The starting design is a nanobody, a single antibody domain, set against a largely helical surface of a DUF1488 family protein from an unclassified Novosphingobium.

Target sequence: MKVRILGPGEYDRHEEEVRFFATVGRTQTSVTVTAHALFIVSQAMGFSTSDPLVAYAAGGKLLELVVASLIEENVEIQPTYMVTYRDVLRFTGVEPSLPHVPKPWKPL

Starting nanobody: QVQLQESGGGLVQPGGSLRLSCAASGTISGLRGAGWYRQAPGKERELVASIFALGGTIYAESVEGRFTISRDNVKNTLYLQMNSLKPEDTAMYYCRDHITGSWGQGTQVTVSS

A model of the two together, with the target as the first chain:
Amino acid sequence: MKVRILGPGEYDRHEEEVRFFATVGRTQTSVTVTAHALFIVSQAMGFSTSDPLVAYAAGGKLLELVVASLIEENVEIQPTYMVTYRDVLRFTGVEPSLPHVPKPWKPL
Amino acid sequence: QVQLQESGGGLVQPGGSLRLSCAASGTISGLRGAGWYRQAPGKERELVASIFALGGTIYAESVEGRFTISRDNVKNTLYLQMNSLKPEDTAMYYCRDHITGSWGQGTQVTVSS
Repeated sequence: MKVRILGPGEYDRHEEEVRFFATVGRTQTSVTVTAHALFIVSQAMGFSTSDPLVAYAAGGKLLELVVASLIEENVEIQPTYMVTYRDVLRFTGVEPSLPHVPKPWKPL
Repeated sequence: QVQLQESGGGLVQPGGSLRLSCAASGTISGLRGAGWYRQAPGKERELVASIFALGGTIYAESVEGRFTISRDNVKNTLYLQMNSLKPEDTAMYYCRDHITGSWGQGTQVTVSS
């Protein structure tokens, strides 16, 4: 199943989430990804950031794979999906990052 | 603990091929999710290719179609097949285990005419 993410996403400061649209073939669905999930995406991609929009932009290819995994859990595509940090950890196998994780990628 | 050792780097002419290996050793089986990264002089380390624990692969746009990441779970070894090499691929190449966050020491790839 091939998922394509559309657009730059919208950050919701109150919920600490990025909202975006994705397509699967001719079907469009709405997706929300938490800031914590995006942090784990950055860890899995080998980048370190505390900015959810930076992680969203840099981690788009991984995010497409995670969303595809969620869609494949059901027979029918749902109108909305939520990507949590647990979804990203399960998909990638990355060790959970604690709140005080140093920035291992900078400086090298 | 997981210890990672890269090998297979070297000097190659443009258009040539190399196969990098990353062997994992230690008390815990590693490289279930893992990736190859590279760093050229004066540049930041960048992702080349990843393979994830539940499946799926990602390639940097600059290497897609030329490089192939693969894994041998029996040997606990990660591979990067590098075809159609270009001078721009010249860098120190590192493997990383996603589960432990461990890095190898690197292997140099130099593509020069």

Residues are numbered sequentially along each chain, not by an antibody scheme. Every structure and change in binding here is a computed prediction, presumably a sensible estimate, but never a measurement.

The nanobody's second binding loop, CDR2, supplies most of the initial interface. Its Phe52 rests against the target's Leu62, Leu65, Phe91 and Thr92, while its Leu54 lies on the target's Arg90 and Phe91. Binder Ala53 and Leu54 form backbone-to-backbone hydrogen bonds with target Thr92 and Phe91, respectively. Binder Ile58 covers the target's Lys61, Leu62 and Leu65, and the backbone of binder Tyr59 bonds to that lysine. Elsewhere, the nanobody's framework residue Tyr37 meets target Met45 and Gly46, and Arg96 in its CDR3 hydrogen-bonds to the backbone of target Gln43.

Each variant is compared with its parent, the best design up to that point.

## Variant 1: Leu54 to Ile

Changing Leu54 to Ile in CDR2 is predicted to weaken binding. Leucine lies against the target's Arg90 and Phe91, whereas the isoleucine variant cannot be placed reliably. The two residues are equal in size, but isoleucine branches at the beta carbon, next to the main chain, which may disturb the backbone hydrogen bond to target Phe91. Leucine stays.

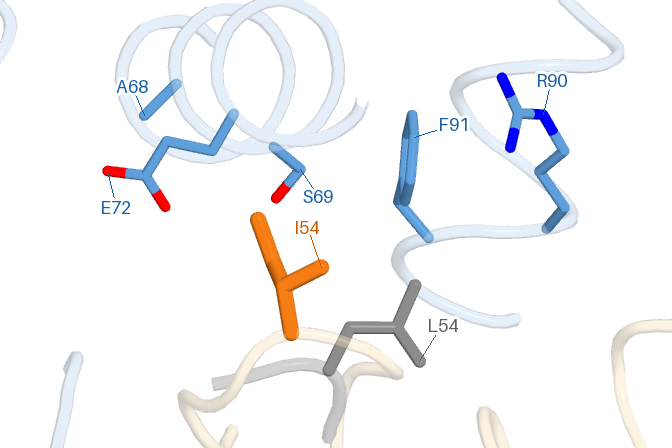
Leu54 to Ile, with the old side chain in gray, the new one in orange and target residues, including Ser69, Arg90 and Phe91, in blue. Each close-up shows one of several predicted models, with close polar atoms joined by dashes; a bond that most other predictions lack is treated as absent in the text.

## Variant 2: His98 to Gln

In CDR3, His98 to Gln is predicted to strengthen binding. Histidine only grazes the target's Ala44, Thr92, Val94 and Glu95, and glutamine grazes the first three. Binder Tyr37 also loses contact with target Gly46, and binder Ile58 with target Leu62, so the contacts do not explain the gain. A flexible chain may simply fit more easily than a ring. This variant becomes the parent.

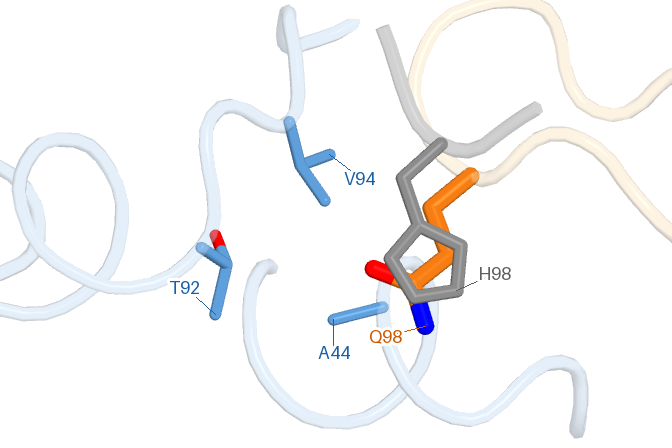
His98 to Gln beside the target's Ala44, Thr92 and Val94.

## Variant 3: Leu54 to Gln

Predicted binding is essentially unchanged by Leu54 to Gln. Glutamine preserves both the packing and the backbone bond with target Phe91, and exchanges packing on target Arg90 for a hydrogen bond to its backbone. Since polar glutamine is tolerated where isoleucine is not, shape may matter more here than hydrophobicity. The parent keeps leucine.

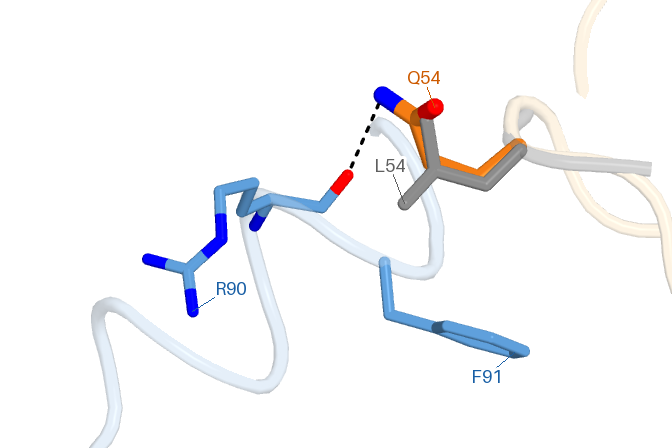
Leu54 to Gln with the target's Arg90 and Phe91.

## Variant 4: Gly33 to Ser

Gly33 to Ser, in CDR1, strengthens predicted binding. Glycine hardly reaches target Thr92, but serine hydrogen-bonds to its backbone. A small hydroxyl group plausibly suits this spot, because the end of a helix often leaves backbone groups without partners. In addition, binder Ile58 now meets target Met45, and binder Gln98 settles against target Ala44 and bonds to its backbone. Ser33 is carried forward.

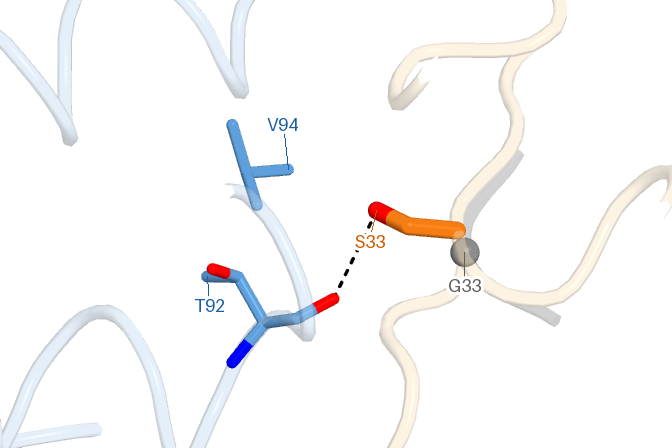
Gly33 to Ser near the target's Thr92 and Val94.

## Variant 5: Gln98 to Tyr

The mutation Gln98 to Tyr is predicted to weaken binding greatly. The parent's glutamine packs and hydrogen-bonds at target Ala44, but with tyrosine no dependable arrangement of the complex emerges. Together with the histidine result, this suggests that there is little room for a ring. The parent is retained.

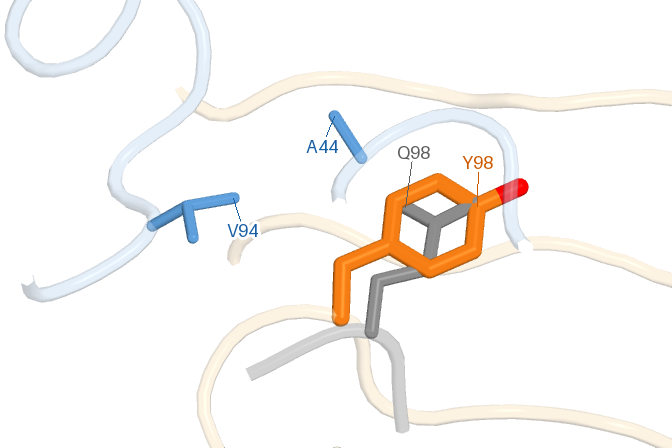
Gln98 to Tyr with the target's Ala44 and Val94.

## Variant 6: Ser33 to Gln

Much weaker binding is predicted for Ser33 to Gln. Serine bonds to the backbone of target Thr92, while glutamine leaves the nanobody's position uncertain. Glutamine can also make hydrogen bonds, so the likely problem is its length, in a gap that serine already spans. Serine stays.

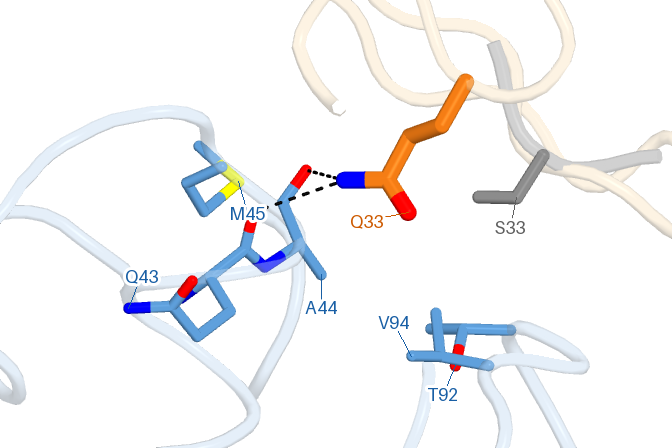
Ser33 to Gln among target residues including Ala44, Thr92 and Val94.

## Variant 7: Gln98 to Ala

Shortening Gln98 to Ala is predicted to strengthen binding substantially. Alanine still touches target Ala44, although it gives up glutamine's hydrogen bond. Neighboring binder Ile99 gains contact with target Val94, and the backbone bond between binder Ala53 and target Thr92 disappears.

Hydrogen bonds alone would therefore be a poor guide. Alanine outperforms glutamine here, and glutamine outperforms both rings, which suggests that a small residue lets CDR3 settle more comfortably. Ala98 joins the parent.

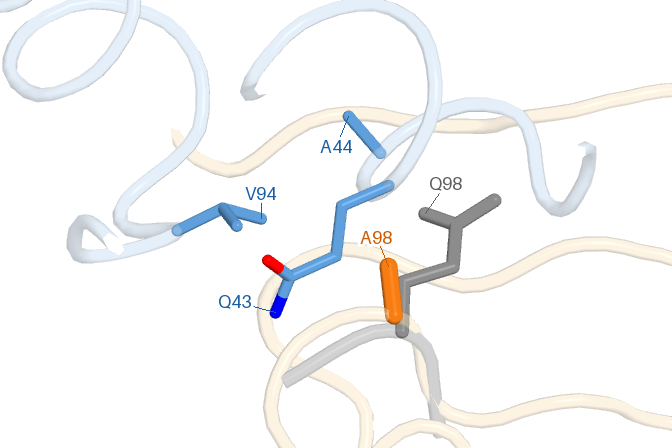
Gln98 to Ala beside the target's Gln43, Ala44 and Val94.

## Variant 8: Phe52 to Trp, Ala53 to Gln, Leu54 to Met

Together, the CDR2 mutations Phe52 to Trp, Ala53 to Gln and Leu54 to Met are predicted to strengthen binding. Tryptophan keeps phenylalanine's contacts with target Leu62, Leu65, Phe91 and Thr92, and its larger ring also reaches target Ala44 and Met45, spanning a mostly nonpolar patch. Binder Gln53 stays against target Thr92 and adds a hydrogen bond to the backbone of target Arg90. Binder Met54 lies on target Arg90 and Phe91, without leucine's backbone bond.

Other contacts shift too. Binder Arg96 gains a bond to the backbone of target Ala44, from which binder Ala98 draws back. Binder Ile99 trades packing on target Val94 for a backbone bond with target Glu95, and binder Ile58 trades target Met45 for Leu62. No single mutation can be credited, and all three are carried forward.

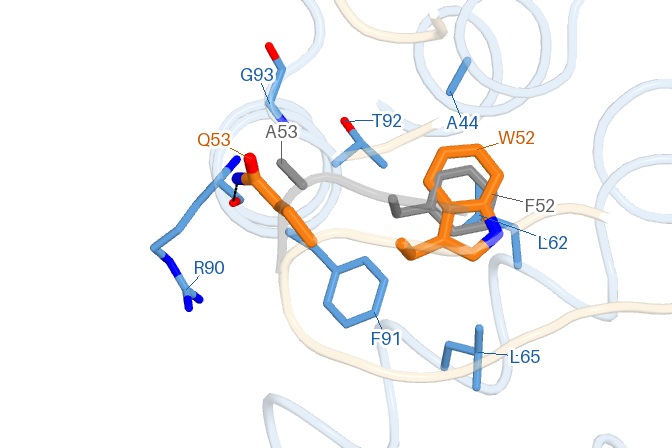
Phe52 to Trp and Ala53 to Gln, with target residues including Leu62, Leu65, Arg90, Phe91 and Thr92.

## Variant 9: Ile58 to Arg

Ile58 to Arg, in CDR2, sharply weakens predicted binding. Isoleucine covers the target's Lys61, Leu62 and Leu65, and the arginine variant has no trustworthy placement. A long, positively charged side chain is probably a poor match for two leucines and a lysine of like charge. Isoleucine is kept.

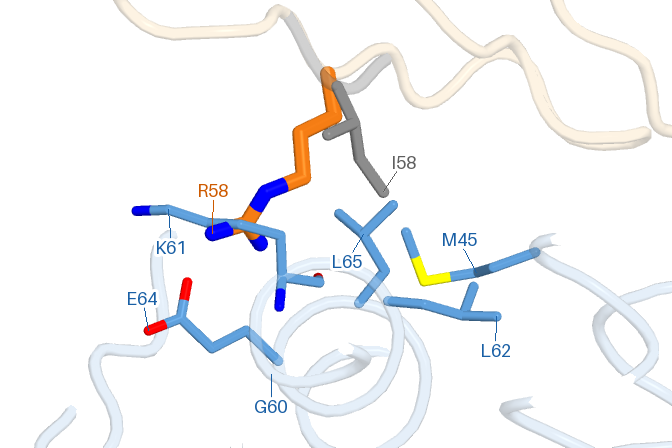
Ile58 to Arg, overlaid on the parent's pose, near the target's Lys61, Leu62 and Leu65.

## Variant 10: Arg96 to Trp

With Arg96 to Trp in CDR3, binding is expected to be far weaker. Arginine bonds to the backbone of target Gln43 and Ala44 and touches target Gly46, whereas tryptophan merely rests on that alanine. Among other shifts, binder Trp52 loses target Phe91 and binder Ile99 loses its bond to target Glu95, although binder Met54 gains a backbone bond to target Phe91. Arginine's several hydrogen-bond donors seem suited to the carbonyls at this helix end in a way that an indole ring is not. Arginine remains.

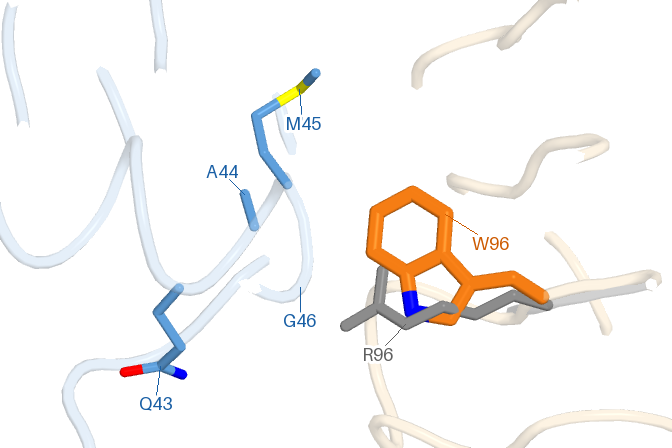
Arg96 to Trp with the target's Gln43, Ala44, Met45 and Gly46.

## Variant 11: Gly55 to Ala, Gly56 to Leu, Thr100 to Ala

Combining Gly55 to Ala and Gly56 to Leu in CDR2 with Thr100 to Ala in CDR3 is predicted to weaken binding markedly. The original residues only brush the target. The new leucine packs against target Leu65, but neither alanine makes a lasting contact. Binder Trp52 loses target Met45 and Phe91, which binder Leu47 and Gln53 respectively pick up, and that glutamine loses its bond to target Arg90.

Glycine permits backbone angles that other residues resist, so CDR2 may be distorted, though the three effects cannot be separated. None of the mutations is kept.

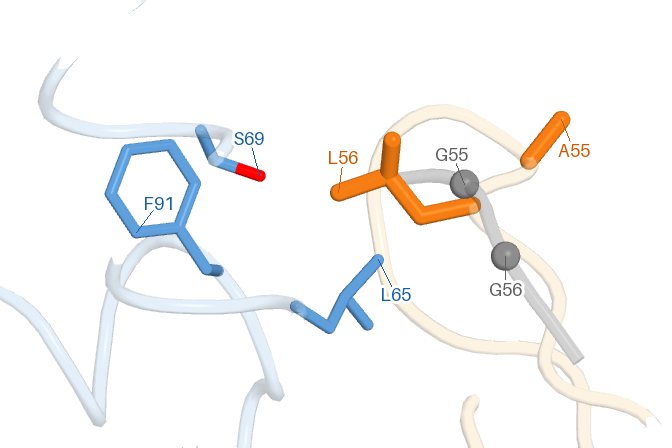
Gly55 to Ala and Gly56 to Leu near the target's Leu65, Ser69 and Phe91.

## Variant 12: Gln53 to Pro

A large loss of predicted binding follows from Gln53 to Pro. Glutamine touches target Thr92 and bonds to the backbone of target Arg90, while the proline variant finds no convincing fit. Proline cannot donate a hydrogen bond and restricts the main chain, either of which could matter between binder Trp52 and Met54. The parent stands.

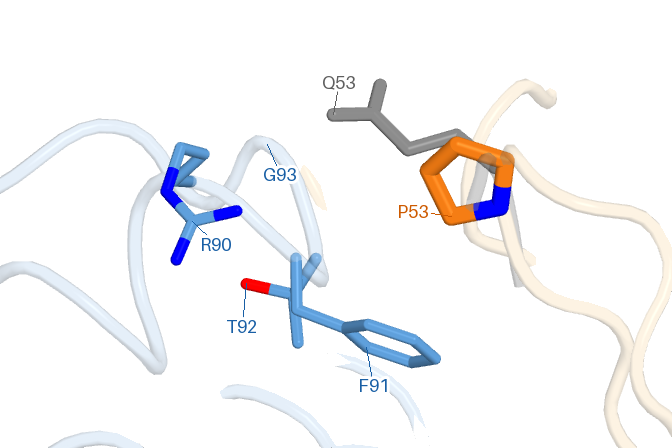
Gln53 to Pro, overlaid on the parent's pose, with the target's Arg90, Phe91, Thr92 and Gly93.

## Variant 13: Thr57 to Leu

Thr57 to Leu leaves predicted binding about where it was. Both residues only skim target Leu65. This CDR2 side chain apparently contributes little to the interface, so extra hydrophobic surface has little to cover. Threonine is retained.

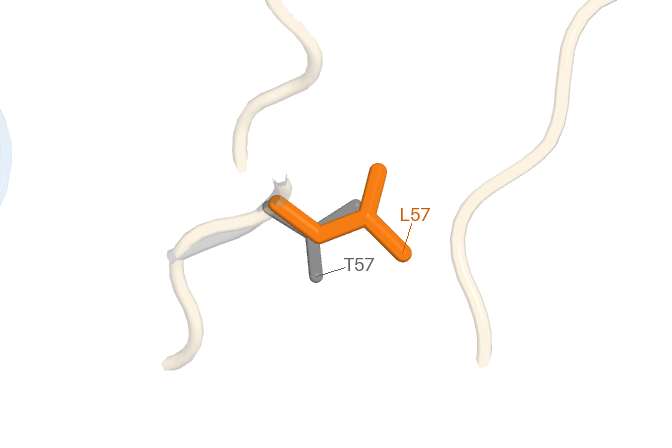
Thr57 to Leu, with no target residue near enough to be drawn.

## Variant 14: Gln53 to Asn, Ile58 to Trp, Ile99 to Leu

The set of Gln53 to Asn, Ile58 to Trp and Ile99 to Leu is predicted to weaken binding severely. In the parent, these residues respectively engage the target at Arg90 and Thr92, along the helix from Lys61 to Leu65, and at the loop residues Gly93 and Glu95. The variant's complex is too uncertain to reveal new contacts. Asparagine may fall short, tryptophan may crowd the helix, or leucine may fit the loop less well, but the cause is not isolated. All three are dropped.

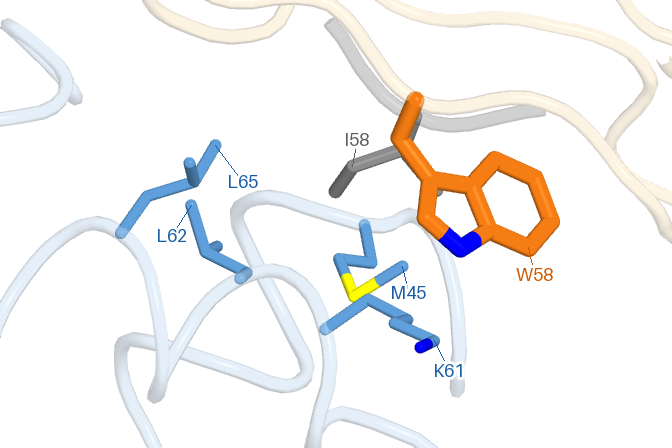
Ile58 to Trp, overlaid on the parent's pose, with the target's Met45, Lys61, Leu62 and Leu65.

## Variant 15: Ser33 to Gly, Met54 to Leu, Ala98 to His

Restoring three starting residues, through Ser33 to Gly, Met54 to Leu and Ala98 to His, greatly weakens predicted binding. Glycine loses the bond to target Thr92, and histidine, like alanine, only grazes target Ala44 and Val94. Leucine keeps methionine's packing and recovers the backbone bond to target Phe91, while binder Trp52 loses target Leu65. The result agrees with the single mutations at binder positions 33 and 98, without showing each one's share. The parent is unchanged.

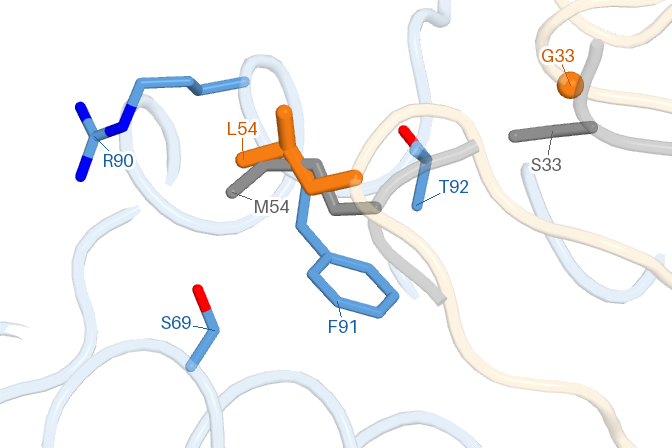
Met54 to Leu and Ser33 to Gly with the target's Ser69, Arg90, Phe91 and Thr92.

## Variant 16: Trp52 to Gly, Gly56 to Phe, Arg96 to Leu

For Trp52 to Gly, Gly56 to Phe and Arg96 to Leu together, the prediction is much weaker binding. The mutations remove the ring that spans the target's nonpolar patch and the side chain that bonds to target Gln43 and Ala44. They also add bulk where glycine skims target Leu65. No reliable binding mode results, and any of the three could contribute. The variant is set aside.

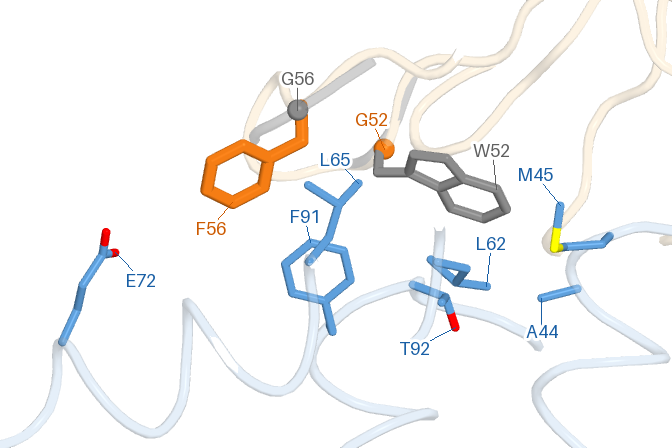
Trp52 to Gly and Gly56 to Phe, overlaid on the parent's pose, with target residues including Met45, Leu62, Leu65 and Phe91.

## Variant 17: Ile58 to Val

Trimming Ile58 to Val is predicted to weaken binding considerably. Valine is just one carbon smaller, yet the nanobody can no longer be positioned with confidence. Isoleucine's full reach may be needed against target Lys61, Leu62 and Leu65. Taken with the arginine result, this points to a narrow preference in size and chemistry. Isoleucine stays.

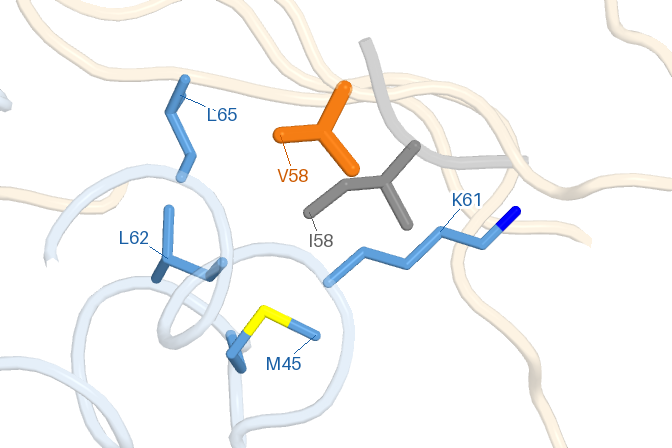
Ile58 to Val beside the target's Met45, Lys61, Leu62 and Leu65.

## Variant 18: Met54 to Ala

Met54 to Ala brings a steep fall in predicted binding. Methionine lies along target Arg90 and Phe91, and with alanine the complex is poorly defined. A methyl group is probably too short to cover a surface that leucine, glutamine and methionine all reach. Methionine is kept.

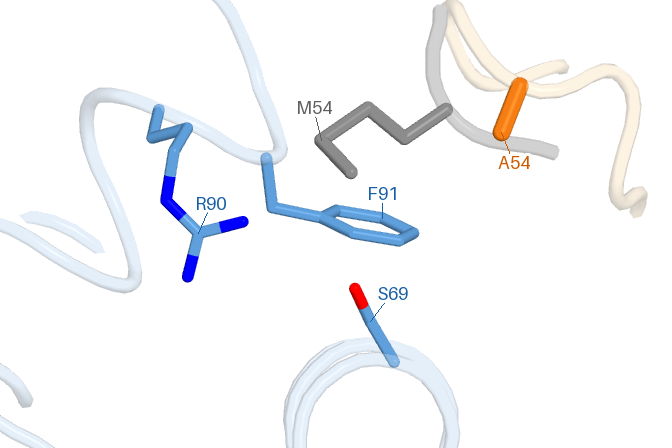
Met54 to Ala, overlaid on the parent's pose, with the target's Ser69, Arg90 and Phe91.

## The resulting design

The best design overall is variant 8, which differs from the start by Gly33 to Ser, Phe52 to Trp, Ala53 to Gln, Leu54 to Met and His98 to Ala. It is predicted to bind far more strongly than the starting nanobody, and its interface is modelled with confidence.

Final sequence: QVQLQESGGGLVQPGGSLRLSCAASGTISGLRSAGWYRQAPGKERELVASIWQMGGTIYAESVEGRFTISRDNVKNTLYLQMNSLKPEDTAMYYCRDAITGSWGQGTQVTVSS

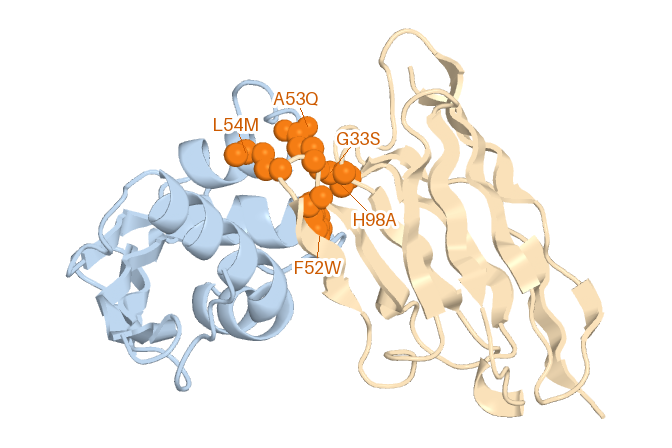
The whole final complex, with the target in pale blue, the binder in pale orange and side chains that differ from the start as orange spheres.

## What this target wants from a binder

The predictions favor a nonpolar center surrounded by hydrogen bonds to the target's backbone. In the center, a large aromatic residue at binder position 52 spans the patch around target Met45, Leu62, Leu65 and Phe91, and isoleucine is preferred at binder position 58. Binder position 54 appears to need a fairly long side chain without a beta branch to lie on target Arg90 and Phe91.

Around that center, single mutations support the binder's short, polar Ser33 at target Thr92 and its Arg96 at target Gln43 and Ala44. The binder's Tyr37, Gln53 and Ile99 add modelled bonds to the backbone of target Met45, Arg90 and Glu95, respectively. Binder position 98 does best when small, even at the cost of a hydrogen bond.

Within the binder, the predictions argue against rings at 98, a long side chain at 33, proline at 53, alanine or isoleucine at 54, valine or arginine at 58, and tryptophan in place of Arg96. More tentatively, since they change only alongside other mutations, the glycines at 55 and 56 seem best left in place.